Redesigning a three-helix minibinder against thioredoxin H1, one round at a time

The target is thioredoxin H1 from Cannabaceae: MLINKNKLILKFLYYLKLCVRVSNKDKKKTKKDYLHVINCDTIEIWNKQFQKANESKSLMIINFTASWCGPCRRINPFYRELAKKFPNVIFLEVDVDELMSVAEDWTVEAMPTFLFLKEGNIVDKMVGSREEELHHIIQSNISTSAEPSSSSHII
The starting binder is an 86-residue minibinder: SSELEKMKKEFRKEQTKKFNKKAKKIKKIIKDLKEEGNLELASELKKALHLAKLRFKNKMGNLAEAKTLDAYYEVVDQVRELLDAM

The site on the target is a helical stretch from Lys5 to Leu18, rich in greasy side chains, plus loops around Trp68, Val96 and Val108 to Met111. The binder's helix 1 leans on Lys5, Ile9 and Phe12. Helix 2 runs along the middle, with Leu54 over Val96 and Val108 and Arg55 paired with Asp97. Helix 3 sits by Tyr15. All structures and binding outcomes here are computed by a prediction model; none has been measured in a laboratory. Each round is compared with the incumbent, the best design so far.

Problem: Does putting tyrosine in place of Leu33, aspartate in place of Glu36, glutamine in place of Leu41 and glutamate in place of Leu54 make this a weaker binder of the target?

Solution: Yes, far weaker by prediction, and the incumbent stays. In it, the binder's Leu41 packs on Ile9 and Leu54 on Val96, Val108, Glu109 and Ala110, while Leu33 and Glu36 only graze the target. The variant gets no reliable pose. A charge at 54, among greasy residues and near the acidic Glu109, is a plausible culprit, but four edits came together.

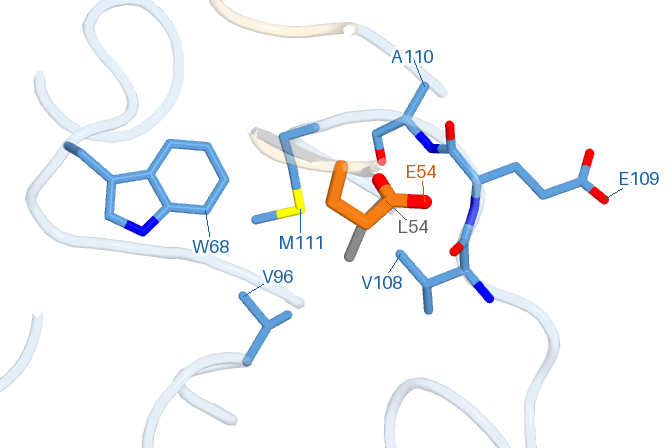
Glutamate (orange) in place of the binder's Leu54 (gray), laid onto the earlier pose, near the target's Val96, Val108 and Glu109 (blue). These views use one predicted model apiece and draw its polar contacts as dashes; the text follows the consensus of the predictions, so the two can differ.

Problem: For binding to the target, is the variant with tryptophan in place of Ile29, leucine in place of Glu36 and phenylalanine in place of Lys47 an upgrade or a downgrade?

Solution: A downgrade, and a large one as modelled; the incumbent holds. Its Ile29 packs on the target's Lys5 and Ile9, and Lys47 on Met100 and Ser101. No dependable pose replaces those contacts. Tryptophan's bulk at 29 may be hard to fit, though the round cannot separate the three edits.

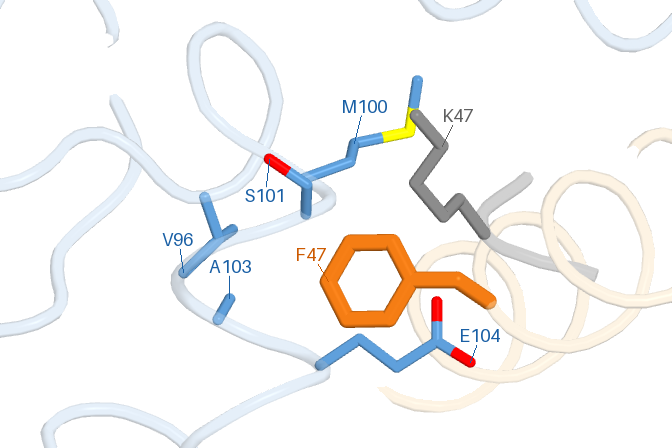
Phenylalanine in place of the binder's Lys47, near the target's Met100, Ser101 and Glu104.

Problem: We are choosing which designs to keep. Should the variant with proline in place of Ala48, aspartate in place of Leu49 and aspartate in place of Glu81 bind worse than the incumbent?

Solution: Yes, far worse by prediction, so the incumbent is kept. There, Ala48 packs on the target's Phe12 from helix 2, Leu49 brushes the same residue, and Glu81 on helix 3 packs on Tyr15. The variant's placement cannot be trusted. Proline tends to disrupt a helix, which probably matters here, but its share is not isolated.

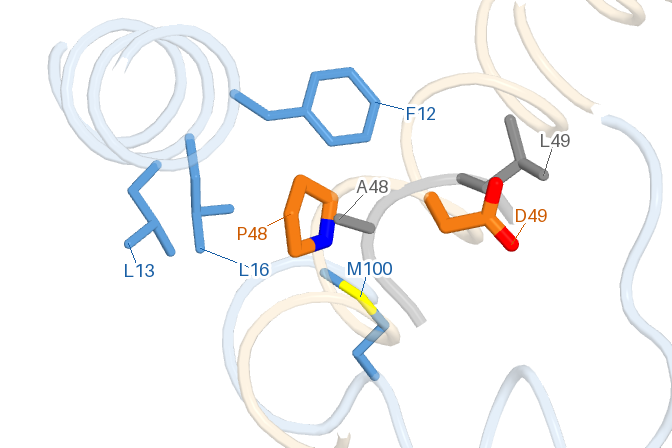
Proline in place of the binder's Ala48 and aspartate in place of Leu49, near the target's Phe12, Leu13 and Leu16.

Problem: Characterise the binding outcome of histidine in place of Glu36, valine in place of Lys47, methionine in place of Arg55 and phenylalanine in place of Leu82.

Solution: Predicted binding is about unchanged, and the incumbent stays. Met55 gives up the salt bridge with the target's Asp97 but keeps Trp68 and adds Cys19. Phe82 gains a firm contact with Tyr15, and Val47 keeps Met100 but loses Ser101. His36 touches nothing steadily. Leu51 loses Asp97, Glu81 loses Tyr15, and the backbone hydrogen bond from Asp84 to Lys11 goes. Gains and losses seem to offset.

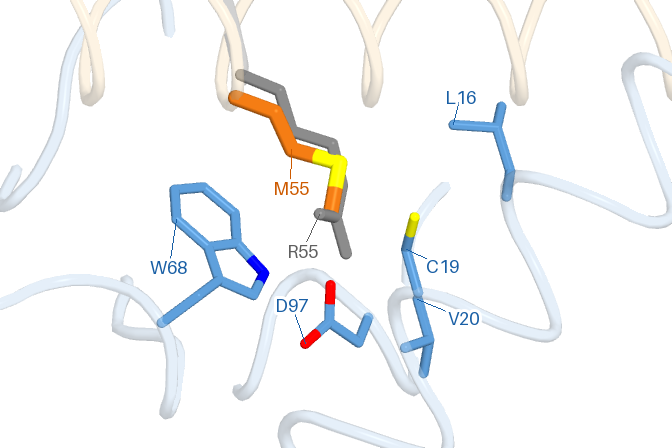
Methionine in place of the binder's Arg55, near the target's Cys19, Trp68 and Asp97.

Problem: Does phenylalanine in place of Leu33, with asparagine in place of Glu81, make this a weaker binder of the target?

Solution: No, predicted binding is about the same, and the incumbent is retained. On helix 1, Phe33 packs on the target's Lys5 and Ile9, where Leu33 only skimmed Ile9. On helix 3, Asn81 merely grazes Tyr15, which Glu81 packed against, and Leu51 loses Asp97. The larger side chain at 33 probably buys contact that is spent elsewhere.

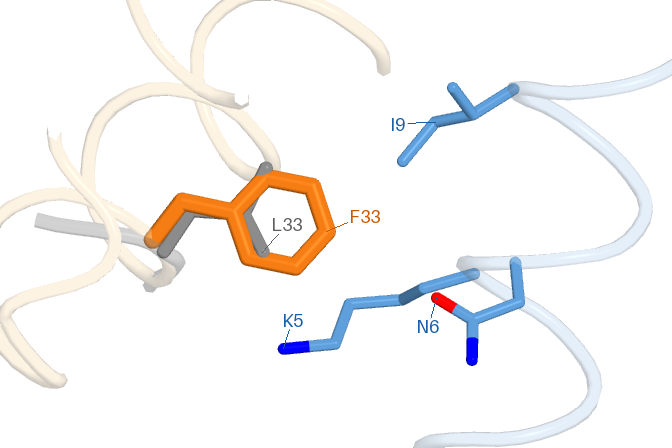
Phenylalanine in place of the binder's Leu33, near the target's Lys5, Asn6 and Ile9.

Problem: For binding to the target, is the variant with leucine in place of Glu44 and glutamate in place of Gln78 an upgrade or a downgrade?

Solution: An upgrade, predicted to be large, and this variant becomes the incumbent. Glu44 on helix 2 hardly met the target's Leu13; Leu44 packs on it, a greasy partner for a greasy residue, which likely helps. Glu78 on helix 3 now brushes Tyr15. Leu51 gains Leu18, Arg55 gains Leu16 and Leu82 gains Tyr15, while Asp32 loses its salt bridge with Lys5. How the two edits share the gain is unknown.

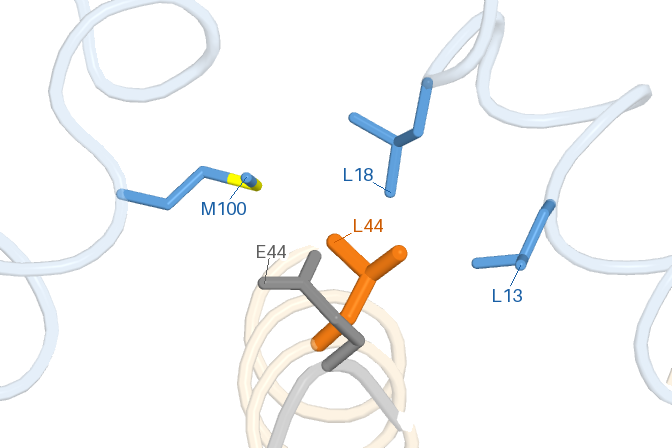
Leucine in place of the binder's Glu44, near the target's Leu13, Leu18 and Met100.

Problem: Should the variant with arginine in place of Ile29 and serine in place of Glu36 bind the target worse than the incumbent?

Solution: Yes, worse by prediction, so the incumbent stands. Arg29 keeps the target's Lys5 and Ile9 and adds a hydrogen bond to Asn6, but loses Leu8. Ser36 drops the salt bridge Glu36 had formed with Lys5. Lys47 also loses Ser101, and Leu51 loses Asp97. Together the edits add positive charge and remove negative charge near a target lysine, which probably hurts.

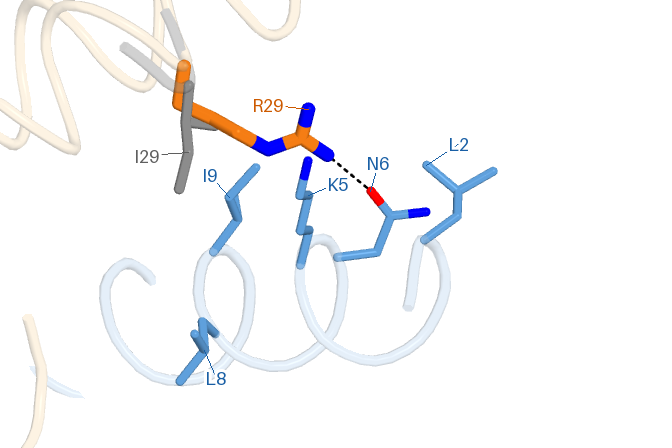
Arginine in place of the binder's Ile29, near the target's Lys5, Asn6, Leu8 and Ile9.

Problem: Characterise the binding outcome of aspartate in place of Asn38, leucine in place of Asn58 and arginine in place of Glu65.

Solution: Binding is badly impaired in the prediction, and the incumbent remains. In it, Asn38 sits in a loop without steady target contact, Asn58 packs on the target's Trp68, and Glu65 forms a salt bridge with Arg74. The variant yields no pose worth reading, so the old contacts alone cannot say which edit is at fault.

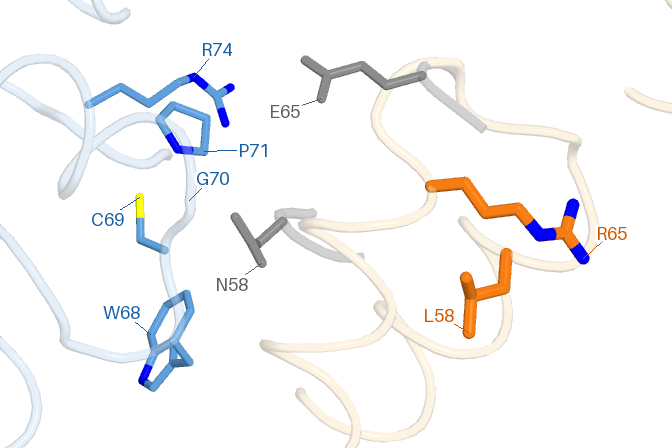
Leucine in place of the binder's Asn58 and arginine in place of Glu65, laid onto the earlier pose, near the target's Trp68 and Arg74.

Problem: Does isoleucine in place of Leu45, with aspartate in place of Leu54, make this a weaker binder of the target?

Solution: Yes, much weaker as computed, and the incumbent is unchanged. Its Leu45 packs on the target's Ile9 and Phe12, and its Leu54 covers Trp68, Val96, Val108, Glu109, Ala110 and Met111. The model cannot place the variant with confidence. Isoleucine is as greasy as leucine, so the acid at 54 looks the likelier problem, as in the first round, though it is again not tested alone.

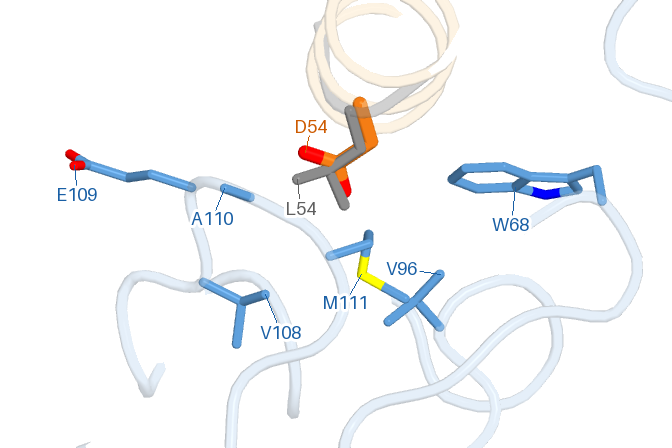
Aspartate in place of the binder's Leu54, laid onto the earlier pose, near the target's Trp68, Val96, Val108 and Glu109.

Problem: Is the variant with valine in place of Ile29, glutamate in place of Leu44, phenylalanine in place of Lys46 and tyrosine in place of Asn58 an upgrade or a downgrade?

Solution: A downgrade in predicted binding; the incumbent stays. Tyr58 does well, adding the target's Val96, Val108, Glu109 and Met111 to Trp68. But Val29 keeps only Ile9, Glu44 swaps Leu13 for a salt bridge with Lys17, and Phe46 loses Glu104 entirely. The pose shifts: His50 and Leu54 gain Met100 and Asn62 bonds to the backbone of Met111, while Lys47 loses Met100 and Ser101 and His50 loses Ala103. The losses apparently outweigh the gains, though which counts most is unclear.

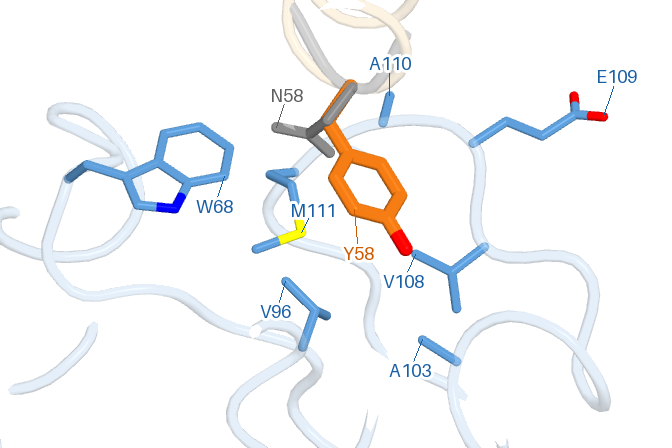
Tyrosine in place of the binder's Asn58, with the old binder laid onto the new pose, near the target's Trp68, Val96, Val108 and Met111.

Problem: We are deciding what to keep. Should the variant with phenylalanine in place of Leu33, lysine in place of Glu36 and phenylalanine in place of Ala52 bind worse than the incumbent?

Solution: Yes, far worse by prediction, and the incumbent is kept. There, Glu36 holds a salt bridge with the target's Lys5, Ala52 packs on Phe12, and Leu33 only skims Lys5 and Ile9. The variant has no believable pose. Phe33 was tolerated earlier, so suspicion falls on the other two edits, perhaps the bulk at 52, where a small alanine had fitted.

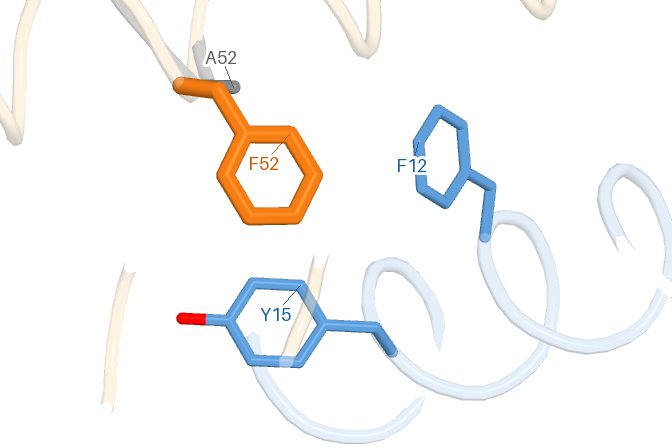
Phenylalanine in place of the binder's Ala52, near the target's Phe12 and Tyr15.

Problem: Characterise the binding outcome of leucine in place of Asn58, arginine in place of Glu65 and leucine in place of Ala85.

Solution: Binding is greatly improved, by prediction, and this is the new incumbent. Leu58 reaches beyond the target's Trp68 to Val96, Val108, Glu109 and Met111, a largely greasy patch that likely suits it. Arg65 trades its predecessor's salt bridge with Arg74 for packing on Val127 and a hydrogen bond to that residue's backbone, despite sitting near the like-charged Arg130. Leu85 stays on Tyr15. In a shifted pose, His50 gains Met100 and a hydrogen bond to Glu104, and Leu54 gains Met100; Lys46 loses its salt bridge with Glu104, Lys47 loses Ser101 and His50 loses Ala103. The edits at 58 and 65 failed earlier alongside Asp38. Its absence, or Leu85, may make the difference.

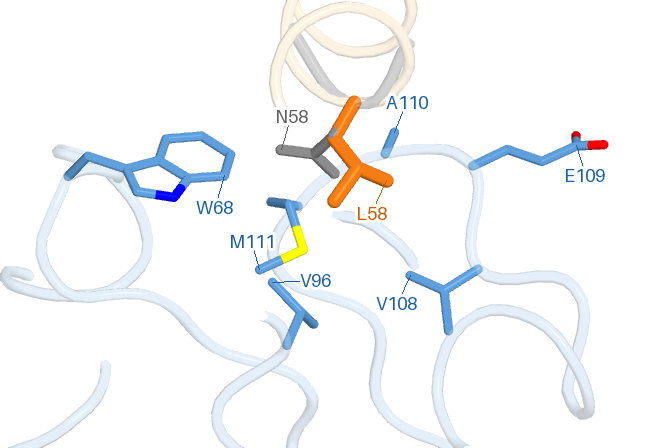
Leucine in place of the binder's Asn58, with the old binder laid onto the new pose, near the target's Trp68, Val96, Val108 and Met111.

Problem: Does phenylalanine in place of Leu82, with lysine in place of Asp84, make this a weaker binder of the target?

Solution: No, predicted binding is about level, and the incumbent stays. Phe82 packs on the target's Tyr15, which Leu82 did not steadily reach. Lys84 grazes Lys11, as Asp84 did, and Arg55 exchanges Cys19 for Leu16. The new aromatic contact may be offset by placing a positive charge beside a target lysine.

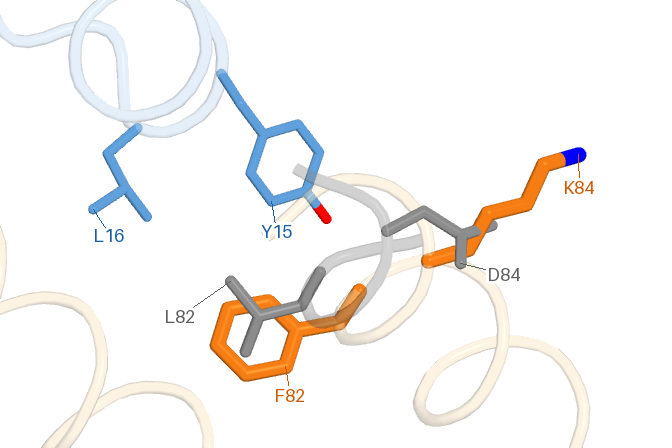
Phenylalanine in place of the binder's Leu82 and lysine in place of Asp84, near the target's Tyr15 and Leu16.

Problem: Is the variant with glutamate in place of Lys25, leucine in place of Lys59, phenylalanine in place of Leu82 and isoleucine in place of Met86 an upgrade or a downgrade?

Solution: An upgrade in predicted binding, and it takes over as the incumbent. Phe82 packs on the target's Tyr15, and Ile86 holds Phe12 and adds Tyr15. Leu59 stays on Trp68 as Lys59 did, and Glu25 brushes Leu8. Leu45 trades Phe12 for Leu13, and Lys47 gains Leu16. Arg55 gains Tyr15 but loses Cys19 and its salt bridge with Asp97. Fuller greasy cover around Tyr15 is a reasonable explanation, with no single edit proven responsible.

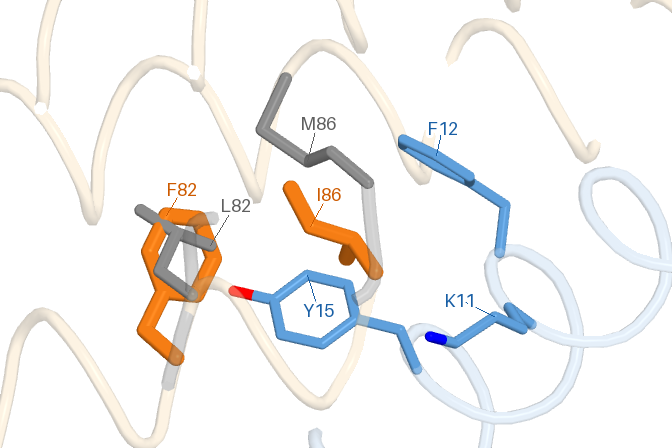
Isoleucine in place of the binder's Met86 and phenylalanine in place of Leu82, near the target's Phe12 and Tyr15.

Problem: Should the variant with glutamate in place of Asp32 and asparagine in place of Leu44 bind the target worse than the incumbent?

Solution: No, about the same by prediction, so the incumbent stays. Glu32 makes a salt bridge with the target's Lys5, which Asp32 only grazed. Asn44 keeps Leu16 but loses Leu13, and Leu41 loses Ile9. A gained charge pair probably balances the lost greasy contact.

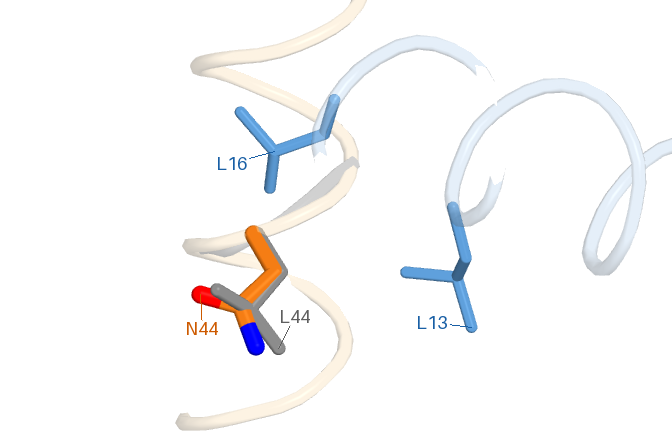
Asparagine in place of the binder's Leu44, near the target's Leu13 and Leu16.

Problem: Characterise the binding outcome of arginine in place of Leu41, serine in place of Arg55, valine in place of Leu59 and phenylalanine in place of Leu85.

Solution: Binding is severely impaired in the prediction, and the incumbent is kept. In it, Leu41 packs on the target's Ile9 and Leu13, Arg55 on Tyr15 and Trp68, Leu59 on Trp68, and Leu85 on Tyr15 and Leu18. The variant's pose is too uncertain to read. A charge at 41, facing greasy residues, is one likely fault among four edits.

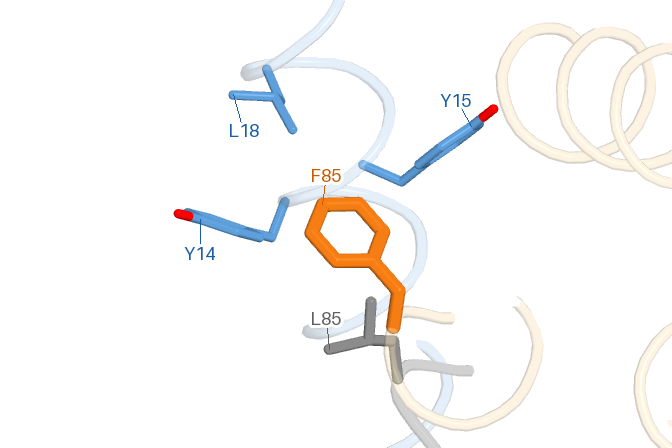
Phenylalanine in place of the binder's Leu85, near the target's Tyr14, Tyr15 and Leu18.

Problem: Does aspartate in place of Asn20, with valine in place of Ile29, arginine in place of Lys47 and arginine in place of His50, make this a weaker binder of the target?

Solution: No, binding is predicted to be about unchanged, and the incumbent remains. Val29 keeps the target's Lys5 and Ile9 but loses Leu8. Arg47 stays on Leu16. Arg50 keeps Met100 and turns a hydrogen bond with Glu104 into a salt bridge. Asp20, like Asn20, has no steady contact. The edits at the interface mostly replace like with like, which fits the flat result.

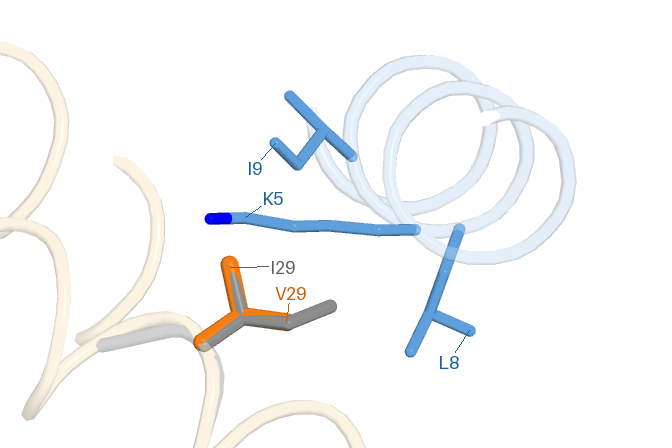
Valine in place of the binder's Ile29, near the target's Lys5, Leu8 and Ile9.

Problem: Is the variant with methionine in place of Ile29 and phenylalanine in place of Leu44 an upgrade or a downgrade?

Solution: Neither; it is a sideways move by prediction, and the incumbent stays. Met29 keeps the target's Lys5, Leu8 and Ile9. Phe44 holds Leu16 but loses Leu13, while Glu25 gains Leu8. Both positions stay greasy, which probably explains why little changes.

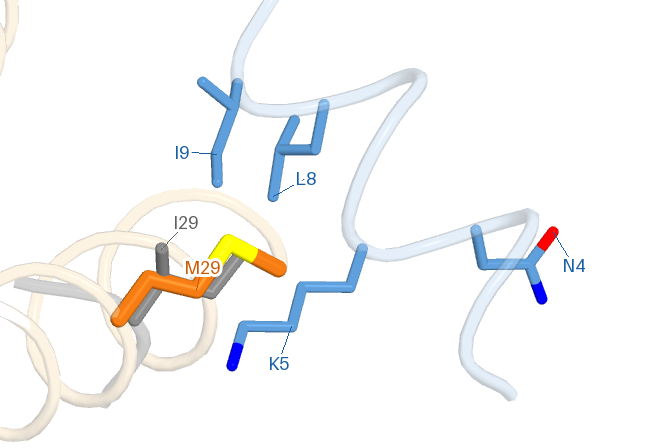
Methionine in place of the binder's Ile29, near the target's Lys5, Leu8 and Ile9.

The overall best is therefore the variant with Glu25, Leu59, Phe82 and Ile86, built on the two earlier improvements and predicted to bind far better than the start: SSELEKMKKEFRKEQTKKFNKKAKEIKKIIKDLKEEGNLELASLLKKALHLAKLRFKLLMGNLARAKTLDAYYEVVDEVREFLDLI

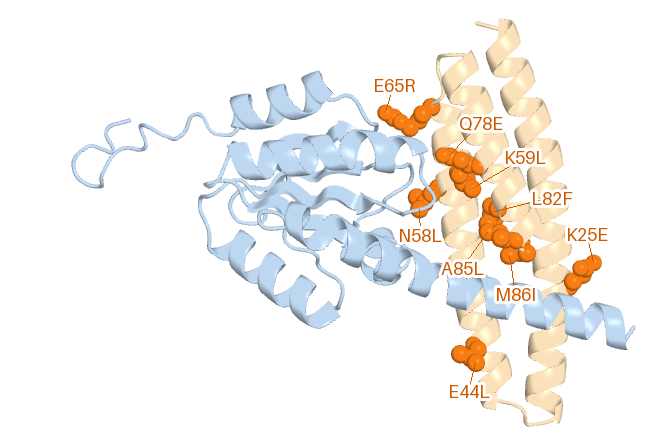
The whole final complex, with the target in pale blue, the binder in pale orange and the side chains that differ from the start as orange spheres.

What does this target want from a binder? The predictions favor a greasy helix 2 flanked by well-placed polar contacts. Leu41, Leu44 and Leu45 cover the target's Ile9, Leu13 and Leu16. Polar or charged residues at 41 appear only in failed rounds, whereas 44 is more forgiving: asparagine and phenylalanine there came with flat results. Leu54 and Leu58 cover the patch from Val96 to Met111, and both rounds with an acid at 54 failed badly. Ala48 and Ala52 sit against Phe12, where small side chains look safer than proline or phenylalanine.

On helix 1, position 29 wants a greasy side chain of moderate size; isoleucine, valine and methionine all serve. Near Lys5, an acid at 32 or 36 is sensible, and added positive charge is best avoided. Toward the binder's end, Phe82, Leu85 and Ile86 gather around Tyr15. Among polar contacts, histidine or arginine at 50 suits Glu104, Arg65 reaches the backbone of Val127, and Glu74 pairs with Arg74. Most of these edits were tested in company, so each lesson is a lead to test, not a rule.